The starting design is an antibody Fv modelled against a mostly helical surface of a Bradyrhizobium alpha/beta hydrolase, possibly a single domain of it. All structures and binding effects are computational predictions, not experimental measurements.

Target sequence: MPDCVIVRAHGTQLDLLREEASRIARAAKIDWSIERADEGAHFCFENAEAKKAFVTICKHFDMPHRDA

Starting design: VH: EVQLVQSGAEVKKPGASVKVSCKASGYTFTSYVMHWVRQAPGQGLEWIGGIFLKAGIIKYRQKFQGRVTMTADTSTSTVYMELSSLRSEDTAVYYCARGRSSYSSIFFLNGLGVWGQGTLVTVSS VL: DVQVTQSPSSLSASVGDRVTITCRSSQSLSIPVFKEGLSWYLHKPGKAPQLLIYEASKRASGVPDRFSGSGSGTDFTLTISSLQPEDFATYYCMQNFALPYTFGQGTKVEIK

Predicted starting complex, target first:
Amino acid sequence: MPDCVIVRAHGTQLDLLREEASRIARAAKIDWSIERADEGAHFCFENAEAKKAFVTICKHFDMPHRDA
Amino acid sequence: EVQLVQSGAEVKKPGASVKVSCKASGYTFTSYVMHWVRQAPGQGLEWIGGIFLKAGIIKYRQKFQGRVTMTADTSTSTVYMELSSLRSEDTAVYYCARGRSSYSSIFFLNGLGVWGQGTLVTVSS
Amino acid sequence: DVQVTQSPSSLSASVGDRVTITCRSSQSLSIPVFKEGLSWYLHKPGKAPQLLIYEASKRASGVPDRFSGSGSGTDFTLTISSLQPEDFATYYCMQNFALPYTFGQGTKVEIK
């Protein structure tokens, strides 16, 4: 999936971001995935609109993030 | 039944501090964002900040940064807002307000769905 | 900061009137995949504010059918289809799209 965001989050914050990604994907009727790597968690979405919604959440929660 | 019950009215002098409490009941306390909003006499509503315990996130409006502290006691399901270095302009009714839905993701499901009864804080010399 | 501006600042109306209040945002409040980060509140002196509309158009639980919200992007409207005696109050829009949350200046609806 080409639309990915890298987030540095752990514990409860990571759990909340997984919940939000799932909610976005269900609403958009698309798939998503998560993969842990050295630089952070990679949240990947089937389309750019779902990724943009996820980035908006990251900004709102003040979660450090960047495009992958 | 969801309820937010706030502490009683306060009269303060300039330069003092005030701590307002908001006791929550009827829902999973830590799963919602608690917001504070105020209204000065003859003025509109003003958002002060919010606390989301589950995420460990606290946000303040910039103009209050450095003067406001929001805390919570999960054992009593109570949120506190403390405002220091009080000025006459801080005279207002202060409300706690809970987000409408449990995930409190502010732009999916939110509005300020449940409100406390308000606490009048009067700052006068 | 995102600013929201209401129009009119006040209005006089009679019971049974159709009332419209507008809210304009300095930025689009559209949330990708979802709806709009805008909500409407009713506020009477001595009482707590009450949520009427969230996501620009969805009525909160227990809010009567006469209240409706519409609009998208930067332009939003609250409509009261048939004003009732209990509807004389001050109405606020609030953007909850971006921190800090900001309210409109309010619209006072008074009895004619």
């Amino acid at each position: 999936m080409p639309d990915c965001v890298i987030v540095r989050a752990h514990g409860t914050q990571l759990d909340l971001l997984r919940e939000e990604a799932s909610r976005i994907a269900r609403a958009a009727k698309i798939d998503w995935s998560i993969e842990r790597a050295d630089e952070g968690a990679h949240f990947c979405f089937e389309n750019a609109e779902a990724k943009k919604a996820f980035v908006t959440i990251c900004k709102h929660f003040d979660m450090p993030h960047r495009d992958a | 039944e969801v309820q937010l019950v706030q502490s009683g009215a306060e009269v303060k002098k300039p330069g003092a501090s005030v701590k307002v409490s908001c006791k929550a009941s009827g829902y999973t306390f830590t799963s919602y964002v608690m917001h504070w909003v105020r209204q000065a006499p003859g003025q509109g509503l003003e958002w002060i900040g919010g606390i989301f315990l589950k995420a460990g996130i606290i946000k303040y409006r910039q103009k209050f940064q450095g003067r406001v502290t929001m805390t919570a006691d999960t054992s009593t399901s109570t949120v506190y807002m403390e405002l220091s270095s009080l000025r006459s302009e801080d005279t207002a009714v202060y409300y706690c307000a809970r987000g409408r839905s449990s995930y409190s993701s502010i732009f999916f499901l939110n509005g300020l769905g449940v409100w406390g009864q308000g606490t009048l804080v009067t700052v006068s010399s | 900061d995102v600013q929201v501006t209401q129009s009119p600042s006040s209005l006089s109306a009679s019971v049974g009137d159709r009332v419209t209040i507008t809210c304009r945002s300095s930025q689009s409040l559209s949330i990708p995949v979802f709806k709009e980060g805008l909500s409407w509140y009713l506020h009477k002196p001595g009482k707590a504010p009450q949520l009427l509309i969230y996501e620009a158009s969805k009525r909160a639980s227990g809010v009567p059918d006469r209240f409706s919200g519409s609009g998208s992007g930067t332009d939003f409207t609250l409509t009261i289809s048939s004003l009732q005696p209990e509807d004389f109050a001050t109405y606020y829009c609030m953007q909850n799209f971006a921190l800090p949350y900001t309210f409109g200046q309010g619209t006072k609806v008074e009895i004619k």

Numbering is sequential along each chain. Heavy-chain CDR-H2 spans target Q13, L16, F61 and D62, while CDR-H3 meets target E20, R23 and I57. Light-chain CDR-L1 lies across target I24, A27, A28, E49, K52 and A53, and CDR-L3 holds target H60. Each candidate is made from, and compared with, the best design so far, the incumbent.

If the binder is edited by heavy-chain I106M + light-chain L99N, it is predicted to bind about as strongly, and the incumbent stays. Heavy-chain I106 only grazes target H60, whereas methionine packs against target R23. The asparagine exchanges leucine's packing on target H60 for a hydrogen bond to its backbone. Heavy-chain K54 leaves target L16, so gains and losses may cancel.

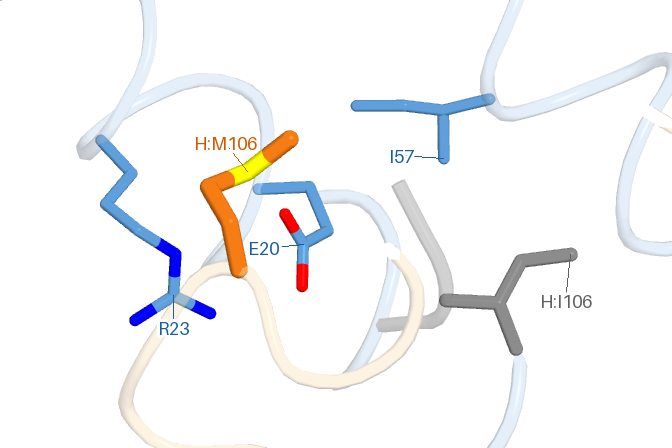
Heavy-chain I106M near target E20, R23 and I57, with the old side chain gray, the new one orange and target residues blue. The close-ups each come from a single predicted structure, whose polar contacts are dashed; some don't hold up in repeat predictions, and the text doesn't count them.

Heavy-chain F52I + F107N with light-chain F34M + L99I: predicted binding is down against the incumbent. The three phenylalanines cover target F61, I57 and the I24/A27/A53 patch, respectively. The candidate cannot be placed reliably, so lost aromatic packing is only a plausible cause.

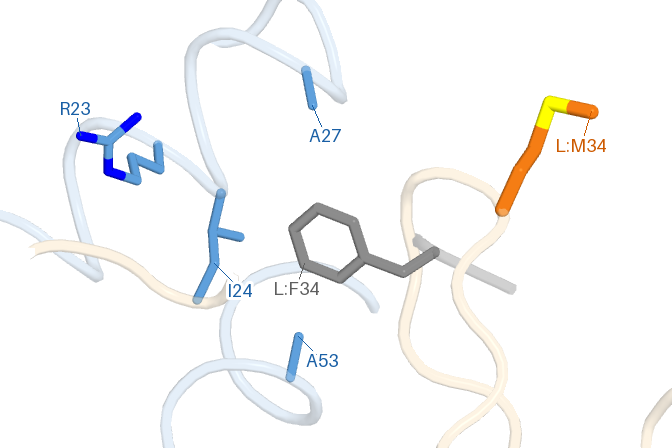
Light-chain F34M beside target R23, I24, A27 and A53.

The heavy-chain L109R + light-chain V33Y candidate is expected to bind about as strongly and is not kept. The arginine finds no lasting partner. Tyrosine retains valine's contacts with target A27, A28 and E49 and exchanges A53 for A50, suggesting that this site has room for a larger side chain.

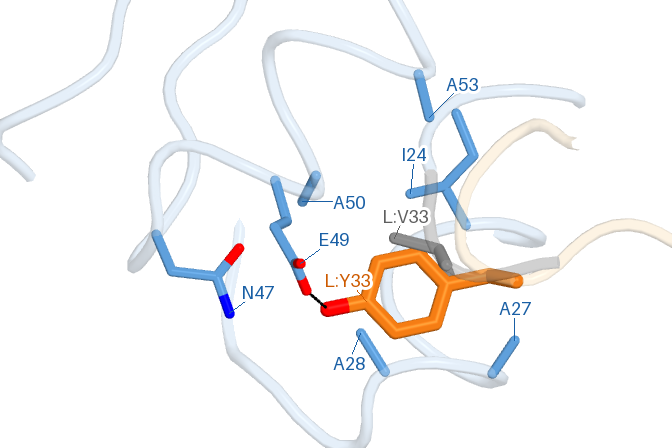
Light-chain V33Y among target A27, A28, E49, A50 and A53.

Heavy-chain A55Q + F108Y leaves the Fv a weaker predicted binder, with no dependable pose. In the incumbent, the alanine makes a backbone hydrogen bond with target Q13 and the phenylalanine rests on target I57. A hydroxyl may be costly to bury against isoleucine, but the two edits are not separated.

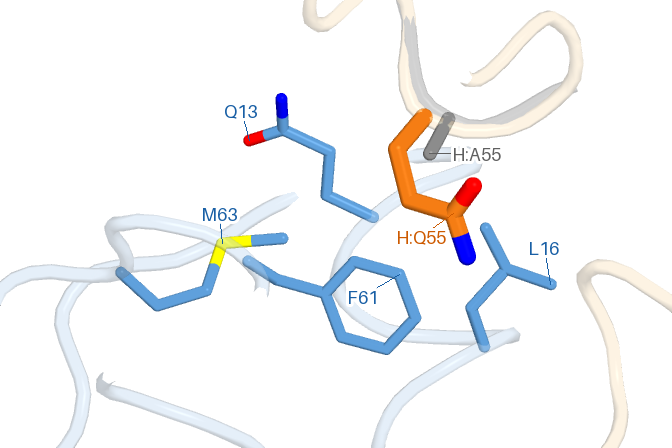
Heavy-chain A55Q, overlaid on the incumbent's pose, near target Q13, L16, F61 and M63.

The prediction is that heavy-chain Y103R + F107P leaves binding about unchanged, so the incumbent stands. Tyrosine packing on target R23 gives way to a like charge close by, and proline loses the phenylalanine's contact with target I57. Both changes look unfavorable, and the contacts do not explain why they are tolerated.

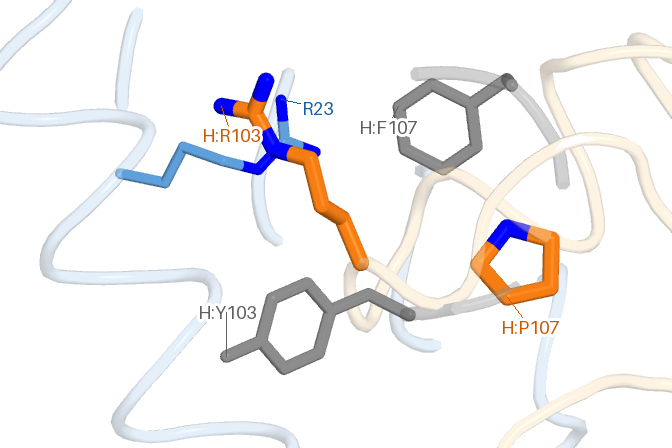
Heavy-chain Y103R + F107P around target R23, with the old binder overlaid on the new pose.

If the binder is edited by heavy-chain S104Y + S105G + F107P and light-chain V33I, it is predicted to bind more strongly, and this candidate becomes the incumbent. The hydrogen bond from heavy-chain S105 to target E20 disappears and the tyrosine has no stable contact, but the proline now packs against target R23. Heavy-chain I106 gains target I57, and heavy-chain F108 gains target H60. Light-chain I33 reaches target A50 in place of A53. Flexible glycine and rigid proline may together reshape CDR-H3, although no edit is isolated.

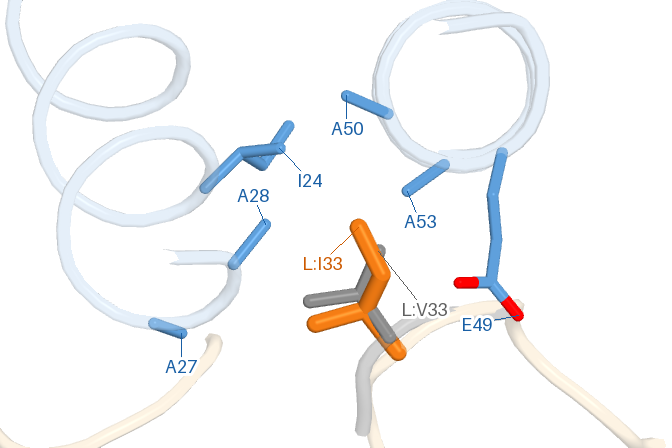
Light-chain V33I among target A27, A28, E49, A50 and A53.

Heavy-chain F108K with light-chain F34L + N96H + F97N: computed binding falls relative to the incumbent. The replaced phenylalanines cover target I57/H60/F61, I24/A27 and T56, respectively, while light-chain N96 only brushes target H60. The new pose is uncertain, but lysine's charge would plausibly suit the largely nonpolar first patch poorly.

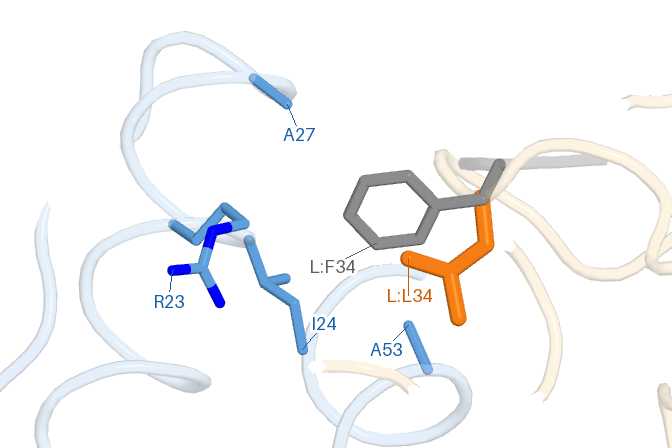
Light-chain F34L beside target R23, I24, A27 and A53.

The light-chain P32T + I33M candidate is expected to bind much less strongly. The proline sits against target K52 and A53, and the isoleucine against target A27, A28, E49 and A50. No reliable pose emerges. Losing a rigid ring and a branched side chain together may loosen the fit of CDR-L1.

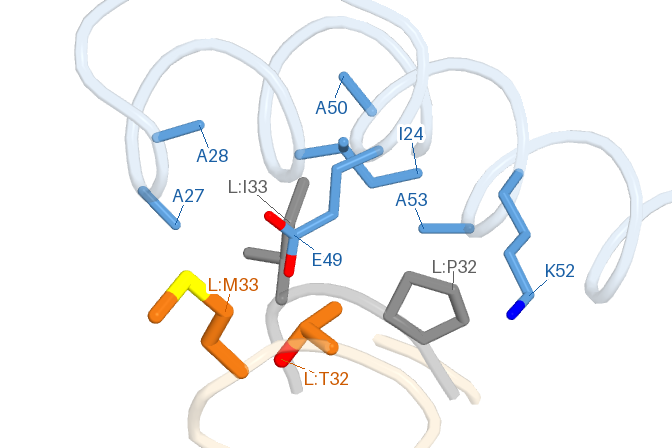
Light-chain P32T + I33M near target A27, A28, E49, A50, K52 and A53.

Heavy-chain V33I + light-chain L99M leaves the Fv a stronger predicted binder, and both edits are carried forward. Isoleucine just reaches target F61, where valine has no consistent contact. Methionine touches target H60 more lightly than leucine does. These small shifts do not readily explain the gain.

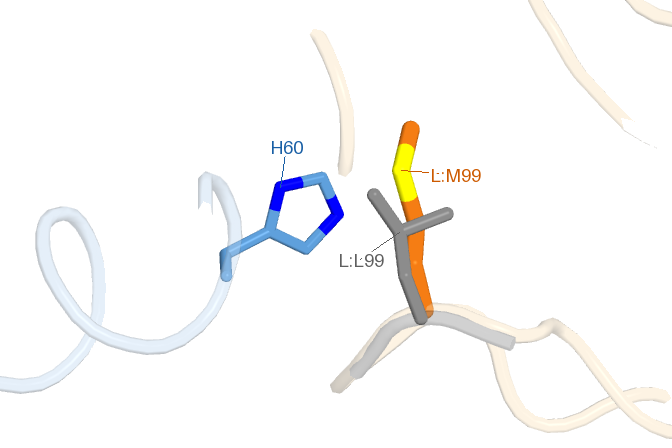
Light-chain L99M next to target H60.

The prediction is that heavy-chain F108L + light-chain P32R greatly weakens binding. Leucine removes the aromatic ring from target I57, H60 and F61. Arginine replaces a compact proline lying against target E49, K52 and A53, where its bulk or its charge near the lysine could interfere. Without a trustworthy pose, both explanations remain tentative.

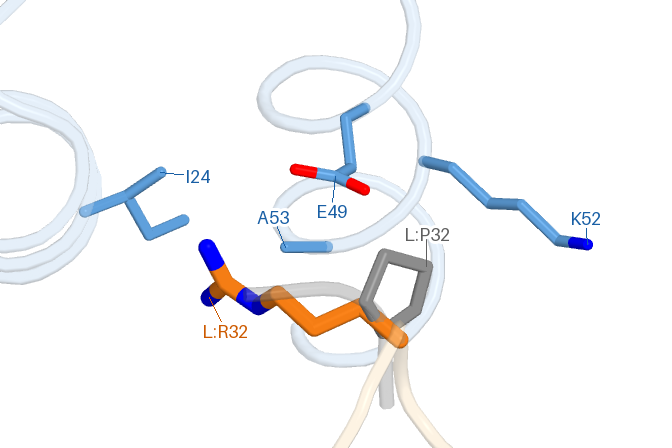
Light-chain P32R, overlaid on the incumbent's pose, near target I24, E49, K52 and A53.

If the binder is edited by light-chain K58T + F97I, it is predicted to bind more strongly, and both edits are retained. Light-chain position 58 has no persistent target contact before or after. Isoleucine preserves the packing on target T56, so a ring appears unnecessary there. Light-chain M99 gains target F61 while heavy-chain I106 loses target I57, perhaps reflecting a better seated CDR-L3.

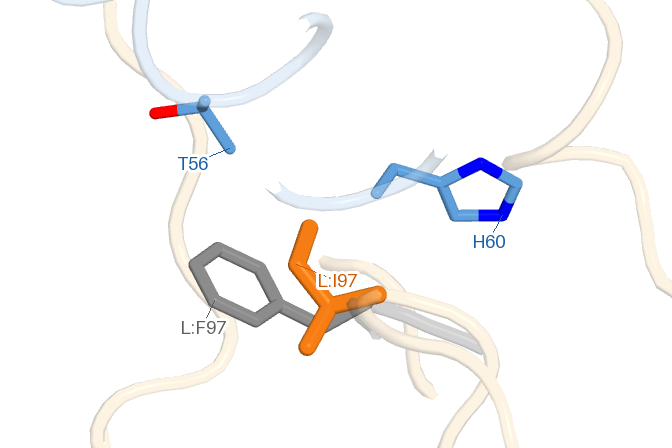
Light-chain F97I beside target T56 and H60.

Heavy-chain G56D + light-chain A98K: modelled binding is up, giving a new incumbent. Aspartate, like glycine, only skims target T12 and Q13. Lysine packs against target H60, which alanine hardly reaches, and neighboring light-chain M99 gains a backbone-to-backbone hydrogen bond with that histidine. This closer hold may explain the gain, though either edit could contribute.

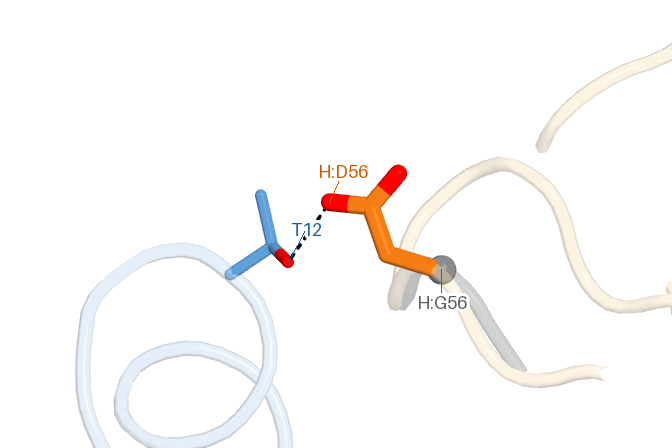
Heavy-chain G56D near target T12.

The heavy-chain F29L + Y104W candidate is expected to bind less strongly. Heavy-chain position 29 makes no stable target contact, and tryptophan merely trades tyrosine's glancing contact with target R23 for one with target R26. Light-chain M99 loses target F61, so the cost may be indirect, through loop shape.

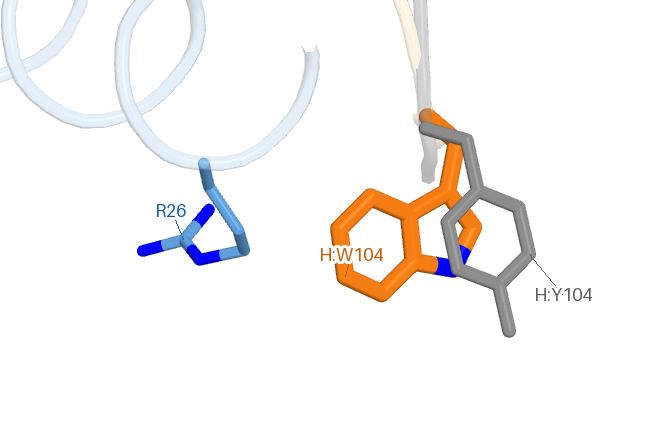
Heavy-chain Y104W near target R26.

Heavy-chain I33R + F108W leaves the Fv a much weaker predicted binder. Tryptophan still covers target I57, H60 and F61, while arginine brushes target L16, E20 and F61 without forming a salt bridge. Target H60 loses both the packing of light-chain K98 and the backbone bond to light-chain M99, and light-chain P32 leaves target E49. The added bulk may displace the light chain.

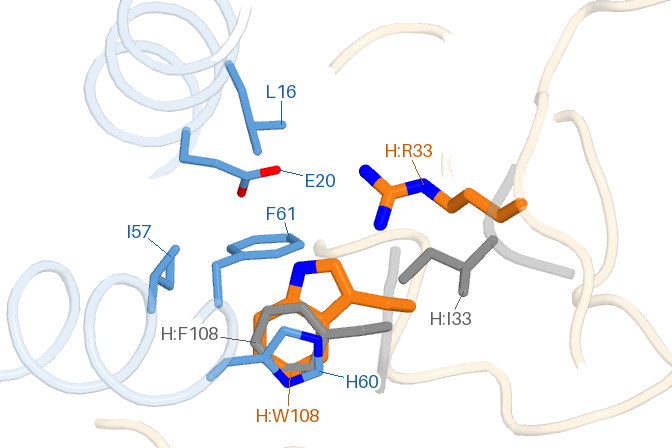
Heavy-chain I33R + F108W among target L16, E20, I57, H60 and F61.

The prediction is that heavy-chain D56Q + light-chain I97N sharply weakens binding. Glutamine removes a negative charge but stays at the fringe of target T12 and Q13. Polar asparagine gives up isoleucine's packing on target T56, and light-chain K98 and M99 lose theirs on target H60 and F61, respectively. A nonpolar contact at light-chain position 97 may therefore support the whole loop.

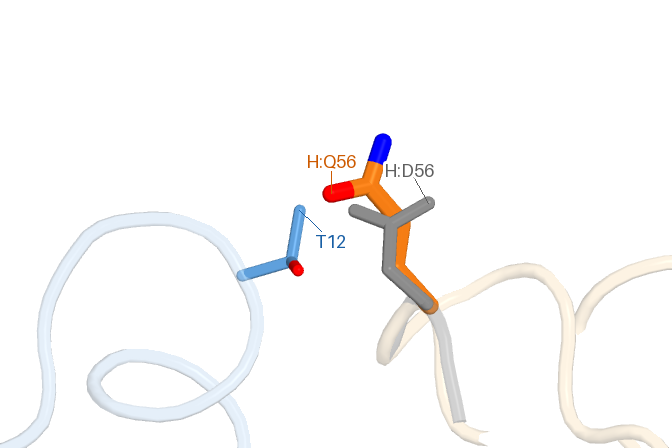
Heavy-chain D56Q near target T12.

If the binder is edited by heavy-chain A55Q + D56N and light-chain K98R + Y101S, it is predicted to bind far less strongly. Serine loses tyrosine's hydrogen bond and packing with target H60, and arginine only grazes target K59 and H60. Glutamine packs against target Q13 and L16 and asparagine stays peripheral, but heavy-chain K54 loses a salt bridge to target E19. New backbone hydrogen bonds to target T12 and H60 apparently do not compensate.

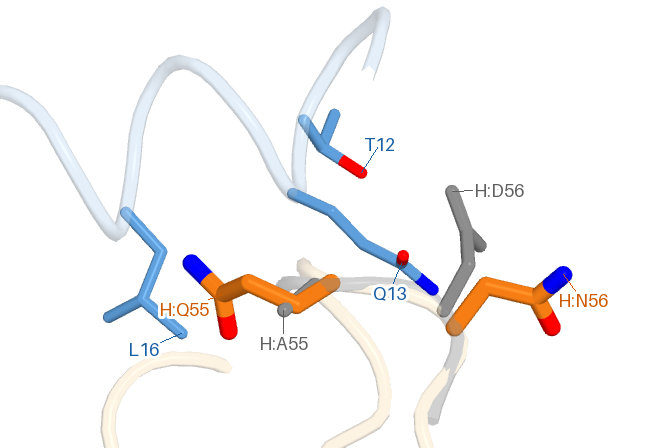
Heavy-chain A55Q + D56N beside target T12, Q13 and L16.

Heavy-chain Y104S + light-chain Y101H: predicted binding is down against the incumbent. Serine surrenders only a faint contact with target R23. The shorter histidine reproduces neither tyrosine's hydrogen bond to target H60 nor its packing there. That loss seems the likelier cause, although it is not tested alone.

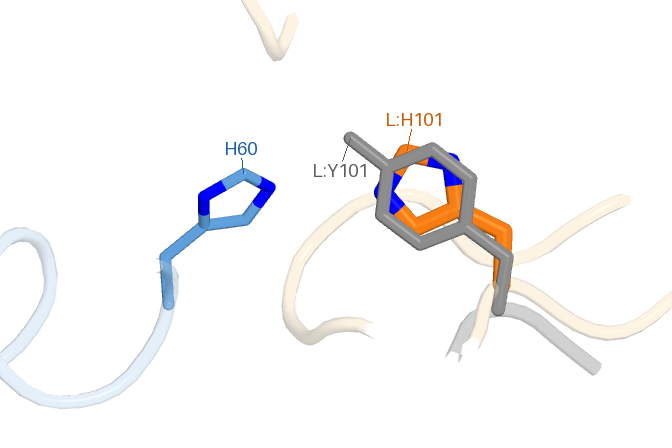
Light-chain Y101H next to target H60.

The heavy-chain F52L + light-chain F34T candidate is expected to bind much less strongly. Leucine keeps target F61 but no longer bridges to target L16, and threonine falls away from target I24 and A27. Light-chain I31, K98 and M99 also lose packing. The smaller side chains seem unable to span these hydrophobic patches.

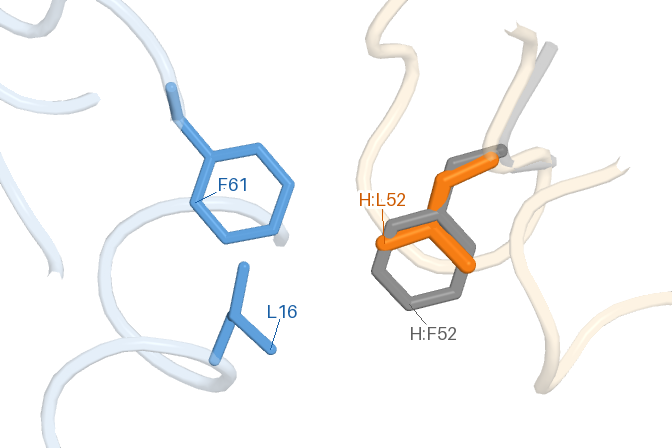
Heavy-chain F52L beside target L16 and F61.

The best design overall carries heavy-chain V33I + G56D + S104Y + S105G + F107P and light-chain V33I + K58T + F97I + A98K + L99M. It is predicted to bind far more strongly than the starting design, with a confidently modelled interface.

Final design: VH: EVQLVQSGAEVKKPGASVKVSCKASGYTFTSYIMHWVRQAPGQGLEWIGGIFLKADIIKYRQKFQGRVTMTADTSTSTVYMELSSLRSEDTAVYYCARGRSSYYGIPFLNGLGVWGQGTLVTVSS VL: DVQVTQSPSSLSASVGDRVTITCRSSQSLSIPIFKEGLSWYLHKPGKAPQLLIYEASTRASGVPDRFSGSGSGTDFTLTISSLQPEDFATYYCMQNIKMPYTFGQGTKVEIK

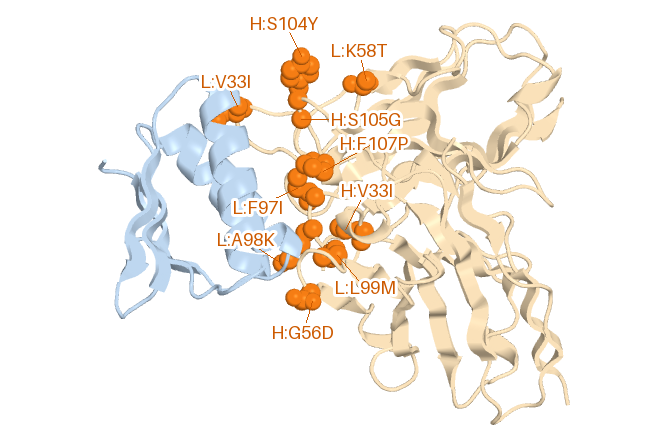
The final complex, with the target pale blue, the binder pale orange and side chains that differ from the start as orange spheres.

Against this target, the predictions favor well-fitted nonpolar side chains and a close hold on target H60, although every positional preference is inferred from combined edits. Phenylalanine is favored at heavy-chain 108 over target I57, H60 and F61, at heavy-chain 52 between target L16 and F61, and at light-chain 34 over target I24 and A27. Light-chain I31, P32 and I33 cover the adjoining alanine-rich surface, with some latitude in size at position 33. In CDR-L3, the favored arrangement is a nonpolar light-chain residue 97 on target T56, with the long side chains of light-chain K98 and M99 and the hydrogen-bonding light-chain Y101 around target H60. Heavy-chain K54 and K59 supply positive charges for target E19 and D62, while compact heavy-chain A55 and P107 rest on target L16 and R23.

The predictions disfavor replacing those three phenylalanines or light-chain P32, shortening light-chain Y101, placing polar asparagine at light-chain 97, and crowding heavy-chain 33 and 108 with larger residues.